Nanobody mutations against a Bacillales HNH endonuclease

The target was an HNH endonuclease from Bacillales, or possibly a single domain of one. The site was a helical surface, with greasy leucine and valine side chains beside polar glutamines and an asparagine. The binder was a 120-residue nanobody, numbered sequentially along its chain rather than by an antibody scheme. All structures and effects on binding here were computed predictions, and none was measured.

Target sequence: MSNLTKETFTKCINLLKQVAKQNELSELVISSKDVHKLVGGYPGKDHRMPVCCDAMYDAMSDKDEILEKPPKDKGASLKIKYYL

Starting nanobody: DVQLVESGGGLVQPGGSLRLSCAASGDISIFDIMGWYRQAPGKQRELVATISIGGVTDYADSVKGRFTISRDNAKNTVYLQMNSLRPEDTAVYYCNAQVNLGVSILLKYWGQGTLVTVSS

Backbone model:
């Protein structure tokens, strides 16, 4: 089982940006559900979705866009566009 | 950061063997499929072999029975054992990793490649 810390989610997000950039994408659109599933432990009773969302918010720059914001800010439907 | 580093390429005579390794410098658990592609001069890059995280393998017809892909999850390493090598196997061999982001995009991540030359 993966360690479900902010650092682990951040490393996943950074790796996805790295992969997307190598694929010559100008932007990366990812959801918190996708990030958490890739890291592991989601779905499940002991998930850390708020921590995943915090990592996603922290990885934003000024030009990045929140495409979908969950009702409680830190849910599985969070979707962010990262410009690369 | 994660890097995919290939090794084990070189010059070998026809009928010989080589074992390629692809080592990851970081956590590669997010990649659903790892594999090997190759590109000969003047040709398009082509699939050689893939292996899923669950160990399911697939091979190009041209290498079946001669090449074996395997992975060592403890070492974060994928191997390609190449036997009965032929001159037409000469190419740069690239390690590849793939991640599926839901239904949107299958992203491919590549190493820098290792040259295999099969010649007398």
């Amino acid at each position: 089982m993966s360690n479900l810390t902010k650092e682990t989610f951040t490393k996943c997000i950074n790796l996805l940006k790295q992969v997307a950039k190598q694929n010559e994408l100008s932007e990366l659109v990812i959801s918190s559900k996708d990030v958490h599933k890739l890291v592991g432990g989601y779905p499940g009773k002991d998930h850390r979705m708020p921590v995943c969302c915090d990592a996603m918010y922290d990885a934003m720059s000024d030009k990045d866009e929140i495409l979908e914001k969950p009702p409680k800010d830190k849910g599985a439907s969070l979707k962010i566009k990262y410009y690369l | 950061d994660v890097q995919l580093v290939e090794s084990g390429g070189g010059l070998v005579q026809p009928g010989g063997s080589l074992r390629l390794s692809c080592a990851a410098s970081g956590d590669i658990s997010i990649f659903d499929i790892m594999g090997w592609y190759r590109q000969a001069p003047g040709k398009q890059r082509e699939l050689v072999a893939t292996i899923s995280i669950g160990g399911v393998t697939d091979y190009a017809d041209s290498v079946k029975g001669r090449f074996t892909i395997s992975r060592d999850n403890a070492k974060n390493t994928v191997y390609l054992q190449m036997n009965s090598l032929r001159p037409e196997d000469t190419a740069v061999y690239y390690c590849n990793a793939q991640v599926n982001l839901g239904v949107s995009i299958l992203l491919k991540y590549w190493g820098q490649g290792t040259l295999v030359t099969v010649s007398s």

At the outset, the binder's CDR1 loop rested I30 and F31 against target L15, L16, V19 and L38. From CDR3, V99 and L101 met target L16, while L107 and Y109 covered the stretch from target Q18 to N23. The backbones of binder V2, K108 and W110 hydrogen-bonded to target Q18, N23 and Q22, respectively. Each trial added mutations to the best design so far, the baseline, and was compared with it. Mutations always refer to the binder.

Trial 1. With F31I in CDR1 and K108I in CDR3, the nanobody was predicted to bind worse. F31 had lain against target L15 and V19, and the backbone of K108 had bonded to target N23. The variant could not be placed reliably, so neither mutation could be singled out.

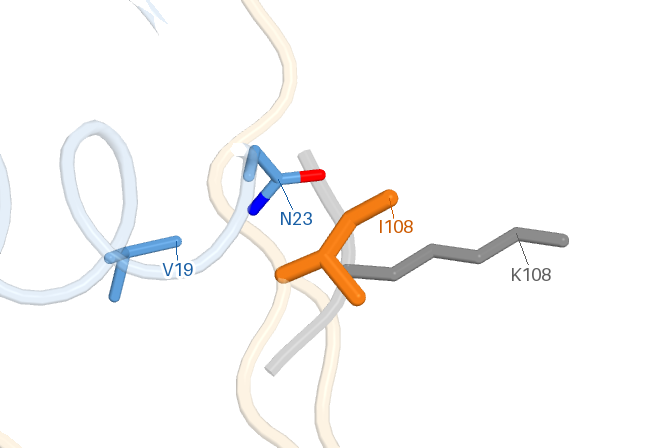
K108I is laid onto the earlier pose near target V19 and N23, with the old side chain gray, the new one orange and target residues blue. Here and below, any dashes link polar atoms that lie close in one sampled model; the text goes by what most predictions agree on, which may be fewer bonds.

Trial 2. The CDR3 mutations L101Q, K108S and Y109H were also predicted to bind worse, again with no dependable pose. Glutamine put a polar group where leucine had met target L16, and histidine shrank the ring that had covered target Q18, V19 and Q22. Either might have mattered, as might the serine.

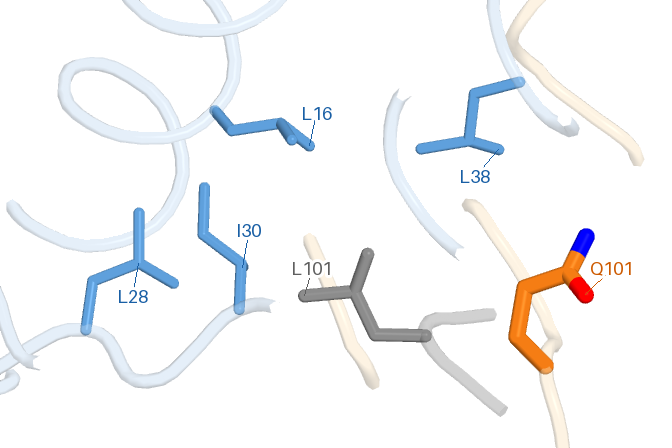
L101Q is laid onto the earlier pose among target L16, L28, I30 and L38.

Trial 3. L101I alone was predicted to bind better and became the baseline. Leucine had touched only target L16, whereas isoleucine also reached target I30 and D34. The side chain stayed hydrophobic but branched closer to the backbone, which perhaps seated it better in this version of the loop.

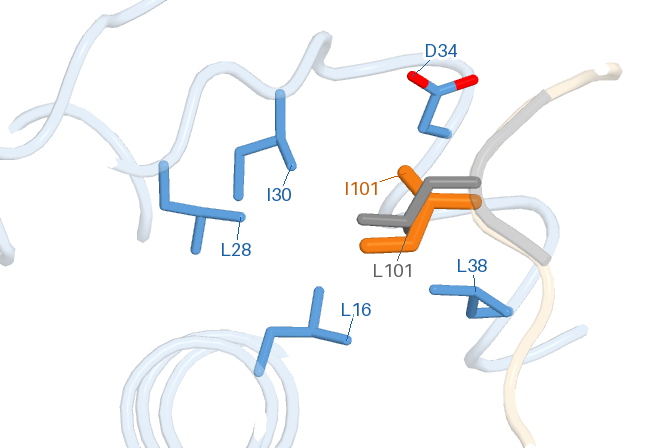
L101I is shown with target L16, L28, I30, D34 and L38.

Trial 4. After K108R, the design was predicted to bind far worse, and no trustworthy pose emerged. Lysine had bonded to target N23 through its backbone, which arginine shares, and the positive charge was preserved. The contacts did not explain the drop.

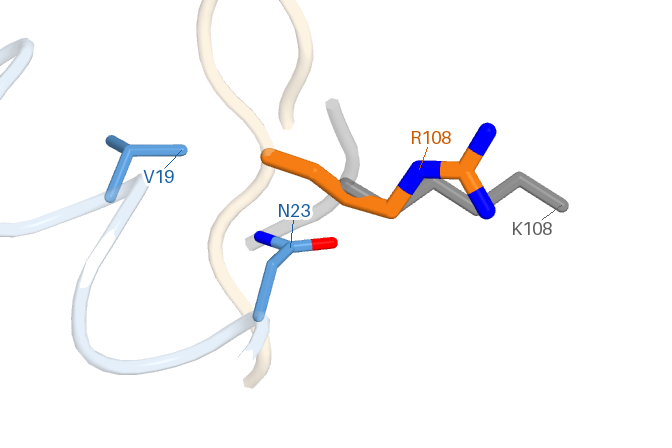
K108R is laid onto the earlier pose beside target V19 and N23.

Trial 5. V103E, S104Y and K108R together were predicted to bind better, and all were carried forward. S104 had made no lasting contact, but Y104 lay against target L25, L28 and V29 and hydrogen-bonded to the V29 backbone, extending the interface onto a strand. Position 103 stayed clear of the target, R108 kept the backbone bond to target N23, and binder L107 lost target A20. Tyrosine was the likeliest contributor, though it was not isolated, and arginine was evidently tolerable in this company.

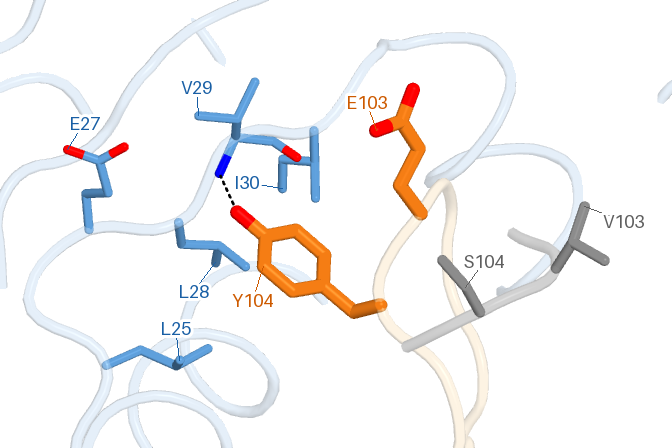
S104Y and V103E are shown near target L25, E27, L28, V29 and I30, with the old binder laid onto the new pose.

Trial 6. Combining I101R with Y109S gave a design predicted to bind far worse, with its placement uncertain. A charged side chain replaced the isoleucine beside target L16 and I30, and serine removed the ring against target V19 and Q22. Both plausibly cost hydrophobic packing.

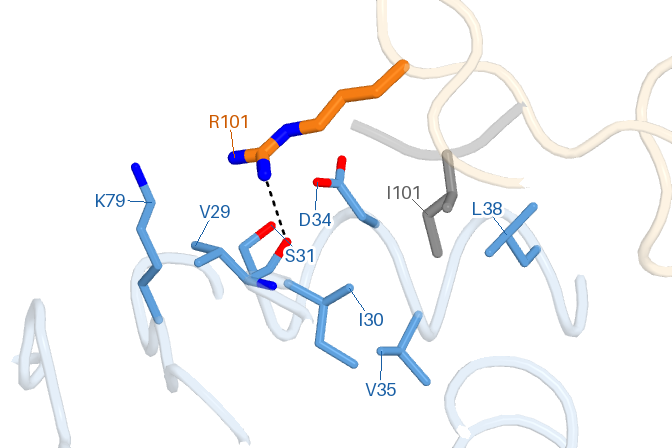
I101R is shown with target V29, I30, D34, L38 and K79.

Trial 7. G102H and I105G, both in CDR3, were predicted to bind better and joined the baseline. Histidine only grazed target D34, as glycine had, and position 105 had no lasting contact in either form. Binder E103 now leaned on target V29, while I101 let go of target I30 and D34. The loop may have settled differently, but direct contacts offered little explanation.

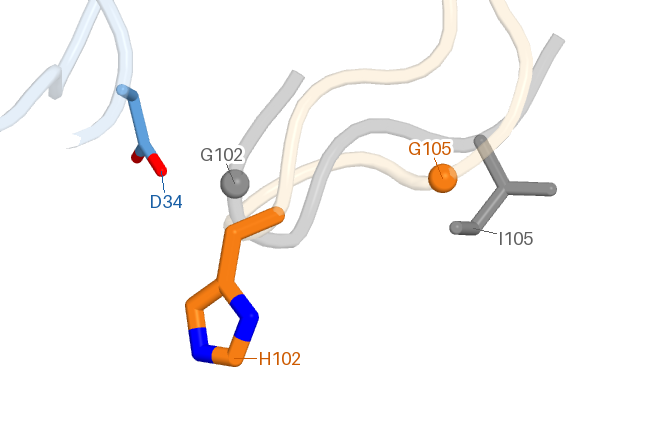
G102H and I105G are shown with target D34.

Trial 8. The combination of I30T, E103P and L107A was predicted to bind far worse and gave no reliable pose. Binder I30 had nestled among target L15, L16 and L38, E103 against target V29, and L107 against target V19 and N23. Threonine added polarity, proline constrained the backbone and alanine removed bulk, so there were several possible causes.

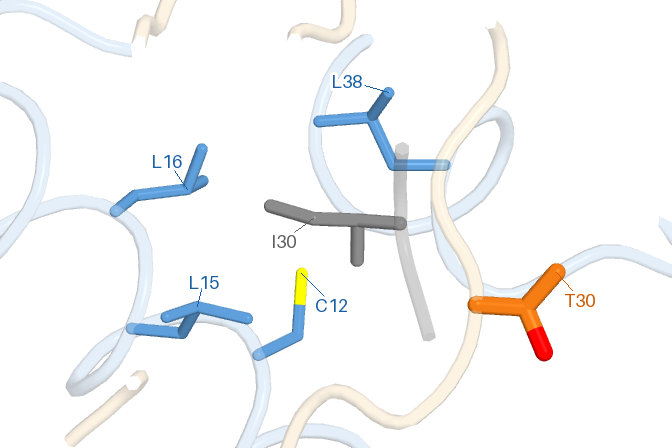
I30T is laid onto the earlier pose among target C12, L15, L16 and L38.

Trial 9. With I30S and H102G, the nanobody was again predicted to bind far worse and could not be positioned with confidence. Small, polar serine would cover the target's leucines poorly. Glycine also undid part of trial 7, beside target D34, so the two effects could not be separated.

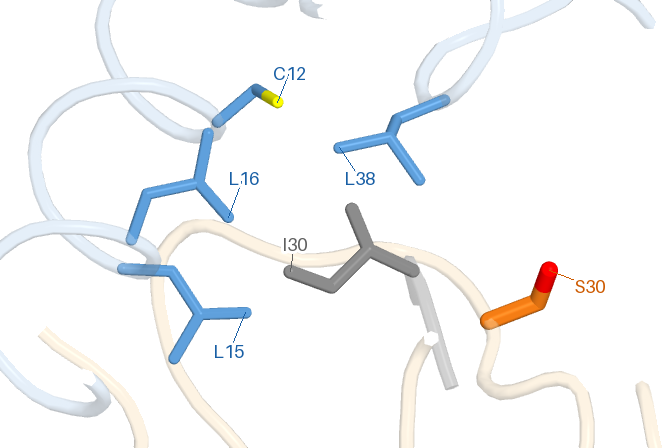
I30S is laid onto the earlier pose among target C12, L15, L16 and L38.

Trial 10. H102G paired with E103V was predicted to bind far worse, leaving the pose unresolved. The outgoing residues had brushed target D34 and rested on target V29. Both replacements had been present in the starting design, which suggested that their effect depended on the rest of the loop, perhaps on G105.

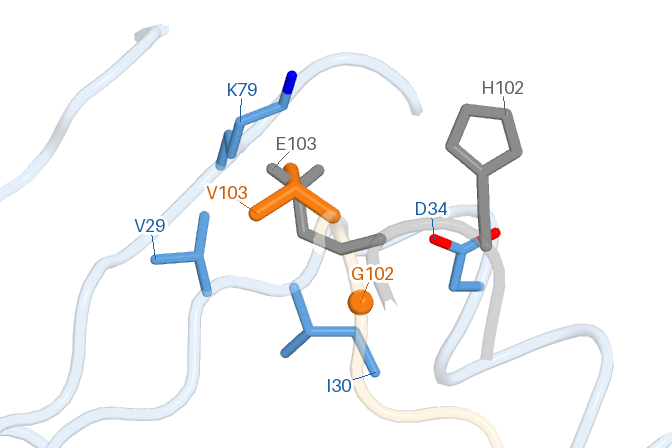
E103V and H102G are shown with target V29, I30, D34 and K79.

Trial 11. On its own, F31I was predicted to bind worse. Phenylalanine had spanned target L15 and V19, but isoleucine reached only L15. Nearby, binder I30 traded target L16 for C12, and binder I28 lost target K11. The broad ring apparently suited this helix better than a shorter, branched side chain.

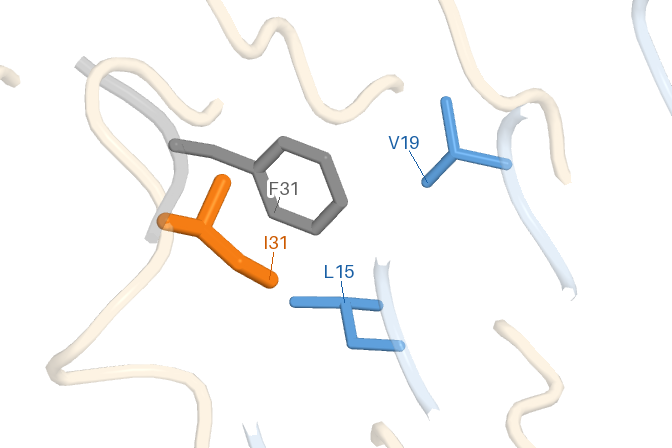
F31I is shown with target L15 and V19.

Trial 12. Y104W was predicted to bind worse. Tryptophan kept the contacts with target L25, L28 and V29, including the bond to the V29 backbone, and added target E27. Elsewhere, binder I30 gained target C12 and Y109 slipped off target Q18. The larger ring may have nudged the binder, but the contacts gave no clear cause.

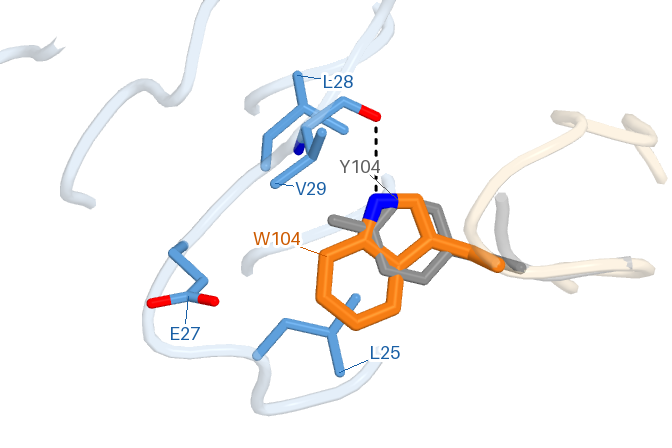
Y104W is shown with target L25, E27, L28 and V29.

Trial 13. The I30V variant was predicted to bind about as well as the baseline and was not adopted. Valine held target L15 and L38 and exchanged L16 for C12. A slightly smaller hydrophobic side chain seemed adequate here.

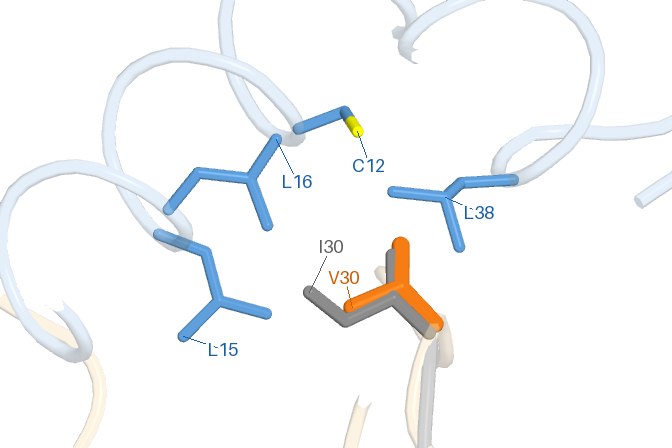
I30V is shown with target C12, L15, L16 and L38.

Trial 14. D27L in CDR1 and E103T in CDR3 left predicted binding essentially unchanged, and the baseline stood. Binder D27 had formed a salt bridge with target K11, whereas leucine touched target T8. Threonine replaced packing against target V29 with a hydrogen bond to its backbone. Binder D1 and I28 also lost target Q18 and K11, respectively. Either the salt bridge mattered little, or gains offset losses.

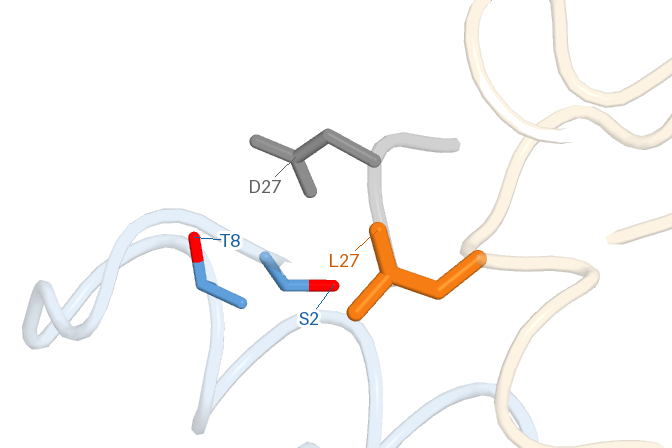
D27L is shown near target S2 and T8, with the old binder laid onto the new pose.

Trial 15. N100R with I101L was predicted to bind better, and both entered the baseline. Arginine merely skimmed target L38, as asparagine had. Leucine kept target L16 and recovered target I30 and D34, while binder I30 gained target C12. Although this reversed trial 3, both improvements came with the same reach from position 101, so that fit may have mattered more than the isomer. A contribution from arginine could not be excluded.

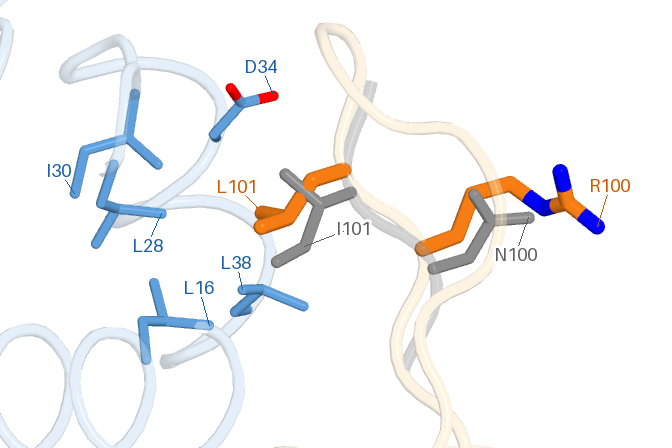
I101L and N100R are shown with target L16, L28, I30, D34 and L38.

Trial 16. With Y109I, the design was predicted to bind worse. Isoleucine touched target V19 and Q22 just as tyrosine had, and binder L107 gained target L25. However, binder D27 and I28 lost target K11, salt bridge included. The ring may have helped orient the whole nanobody, since the local contacts did not explain the decline.

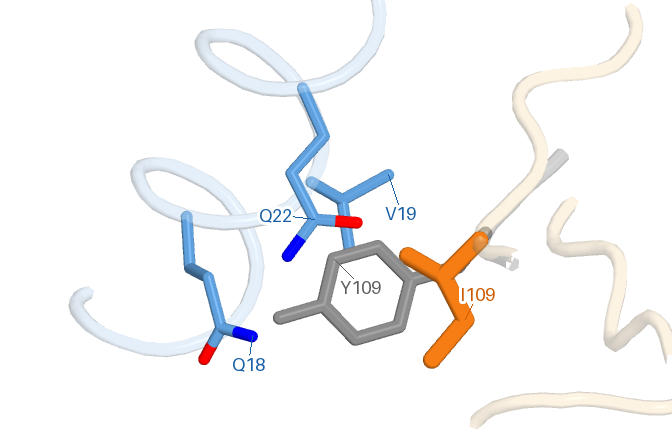
Y109I is shown with target Q18, V19 and Q22.

Trial 17. L101K, H102Y and Y104W together were predicted to bind far worse, with no credible pose. Lysine brought a charge to the spot beside target L16 and I30, and tyrosine added bulk near target D34. Tryptophan had already been unfavorable alone, so lysine was a plausible cause but not an established one.

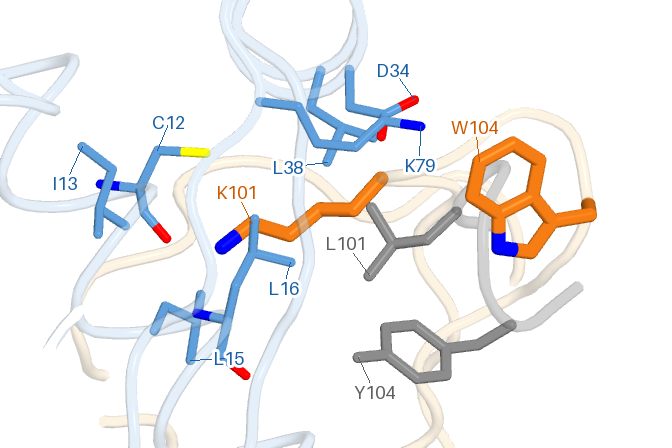
Y104W and L101K are laid onto the earlier pose, with target residues including L15, L16, D34 and L38.

Trial 18. The pair F31Y and E103D was predicted to bind far worse. Aspartate left target V29 and formed a salt bridge with target K79. Tyrosine lost target L15 and only grazed V19, perhaps because its hydroxyl suited that greasy surface poorly. Binder V2 also lost target L15 and Q18, and binder I30 lost target L38. The new salt bridge evidently did not compensate.

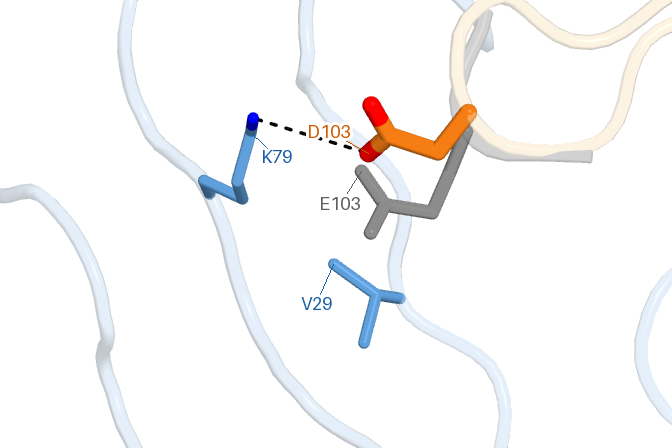
E103D is shown with target V29 and K79.

Trial 19. E103V together with Y104S was predicted to bind far worse. Valine stayed against target V29 and added K79. Serine retained the hydrogen bond to the V29 backbone but lost the packing against target L25, L28 and V29. Binder H102 and Y109 gained hydrogen bonds to target D34 and Q18, while binder I30 lost target C12. The missing ring was a likely cause, although E103V had also featured in the decline of trial 10.

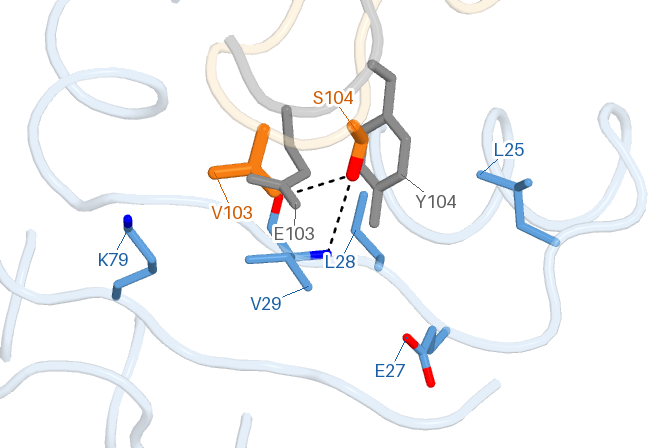
Y104S and E103V are shown with target L25, E27, L28, V29 and K79.

The best design was the baseline from trial 15, carrying N100R, G102H, V103E, S104Y, I105G and K108R, with position 101 back to leucine. It was predicted to bind far better than the start, and its interface was modelled with confidence.

Final nanobody: DVQLVESGGGLVQPGGSLRLSCAASGDISIFDIMGWYRQAPGKQRELVATISIGGVTDYADSVKGRFTISRDNAKNTVYLQMNSLRPEDTAVYYCNAQVRLHEYGLLRYWGQGTLVTVSS

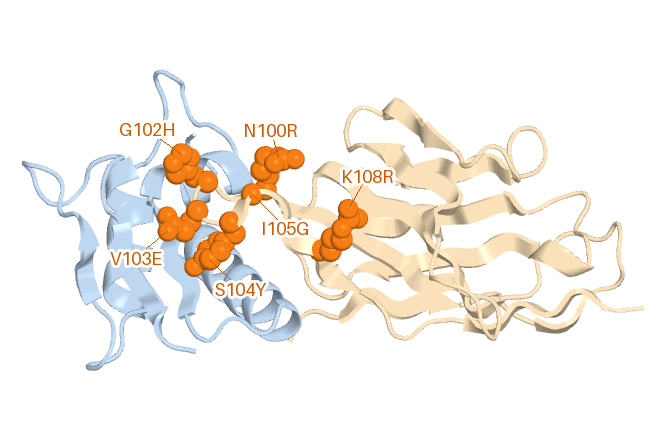
The whole final complex is shown with the target pale blue, the binder pale orange and side chains that differ from the start as orange spheres.

Overall, the predictions favored a binder that covered the target's hydrophobic helical surface and reached its neighboring strand. In CDR1, they favored isoleucine or valine at binder position 30, against target L15 and L38, and phenylalanine at 31, across target L15 and V19. In CDR3, they favored leucine or isoleucine at 101, near target L16 and I30, tyrosine at 104, against target L25, L28 and V29, and tyrosine at 109, against target V19 and Q22. Backbone hydrogen bonds to target Q18, Q22 and N23 completed the interface. H102, E103 and G105 seemed best kept together, although threonine at 103 was tolerated alongside D27L.

The predictions argued against replacing the rings at 31 or 109 with isoleucine, or enlarging 104 to tryptophan. Polar or charged residues at 30 and 101 also fared badly, though only ever tested in combinations. A new salt bridge or hydrogen bond did not rescue predicted binding when hydrophobic packing was lost alongside it.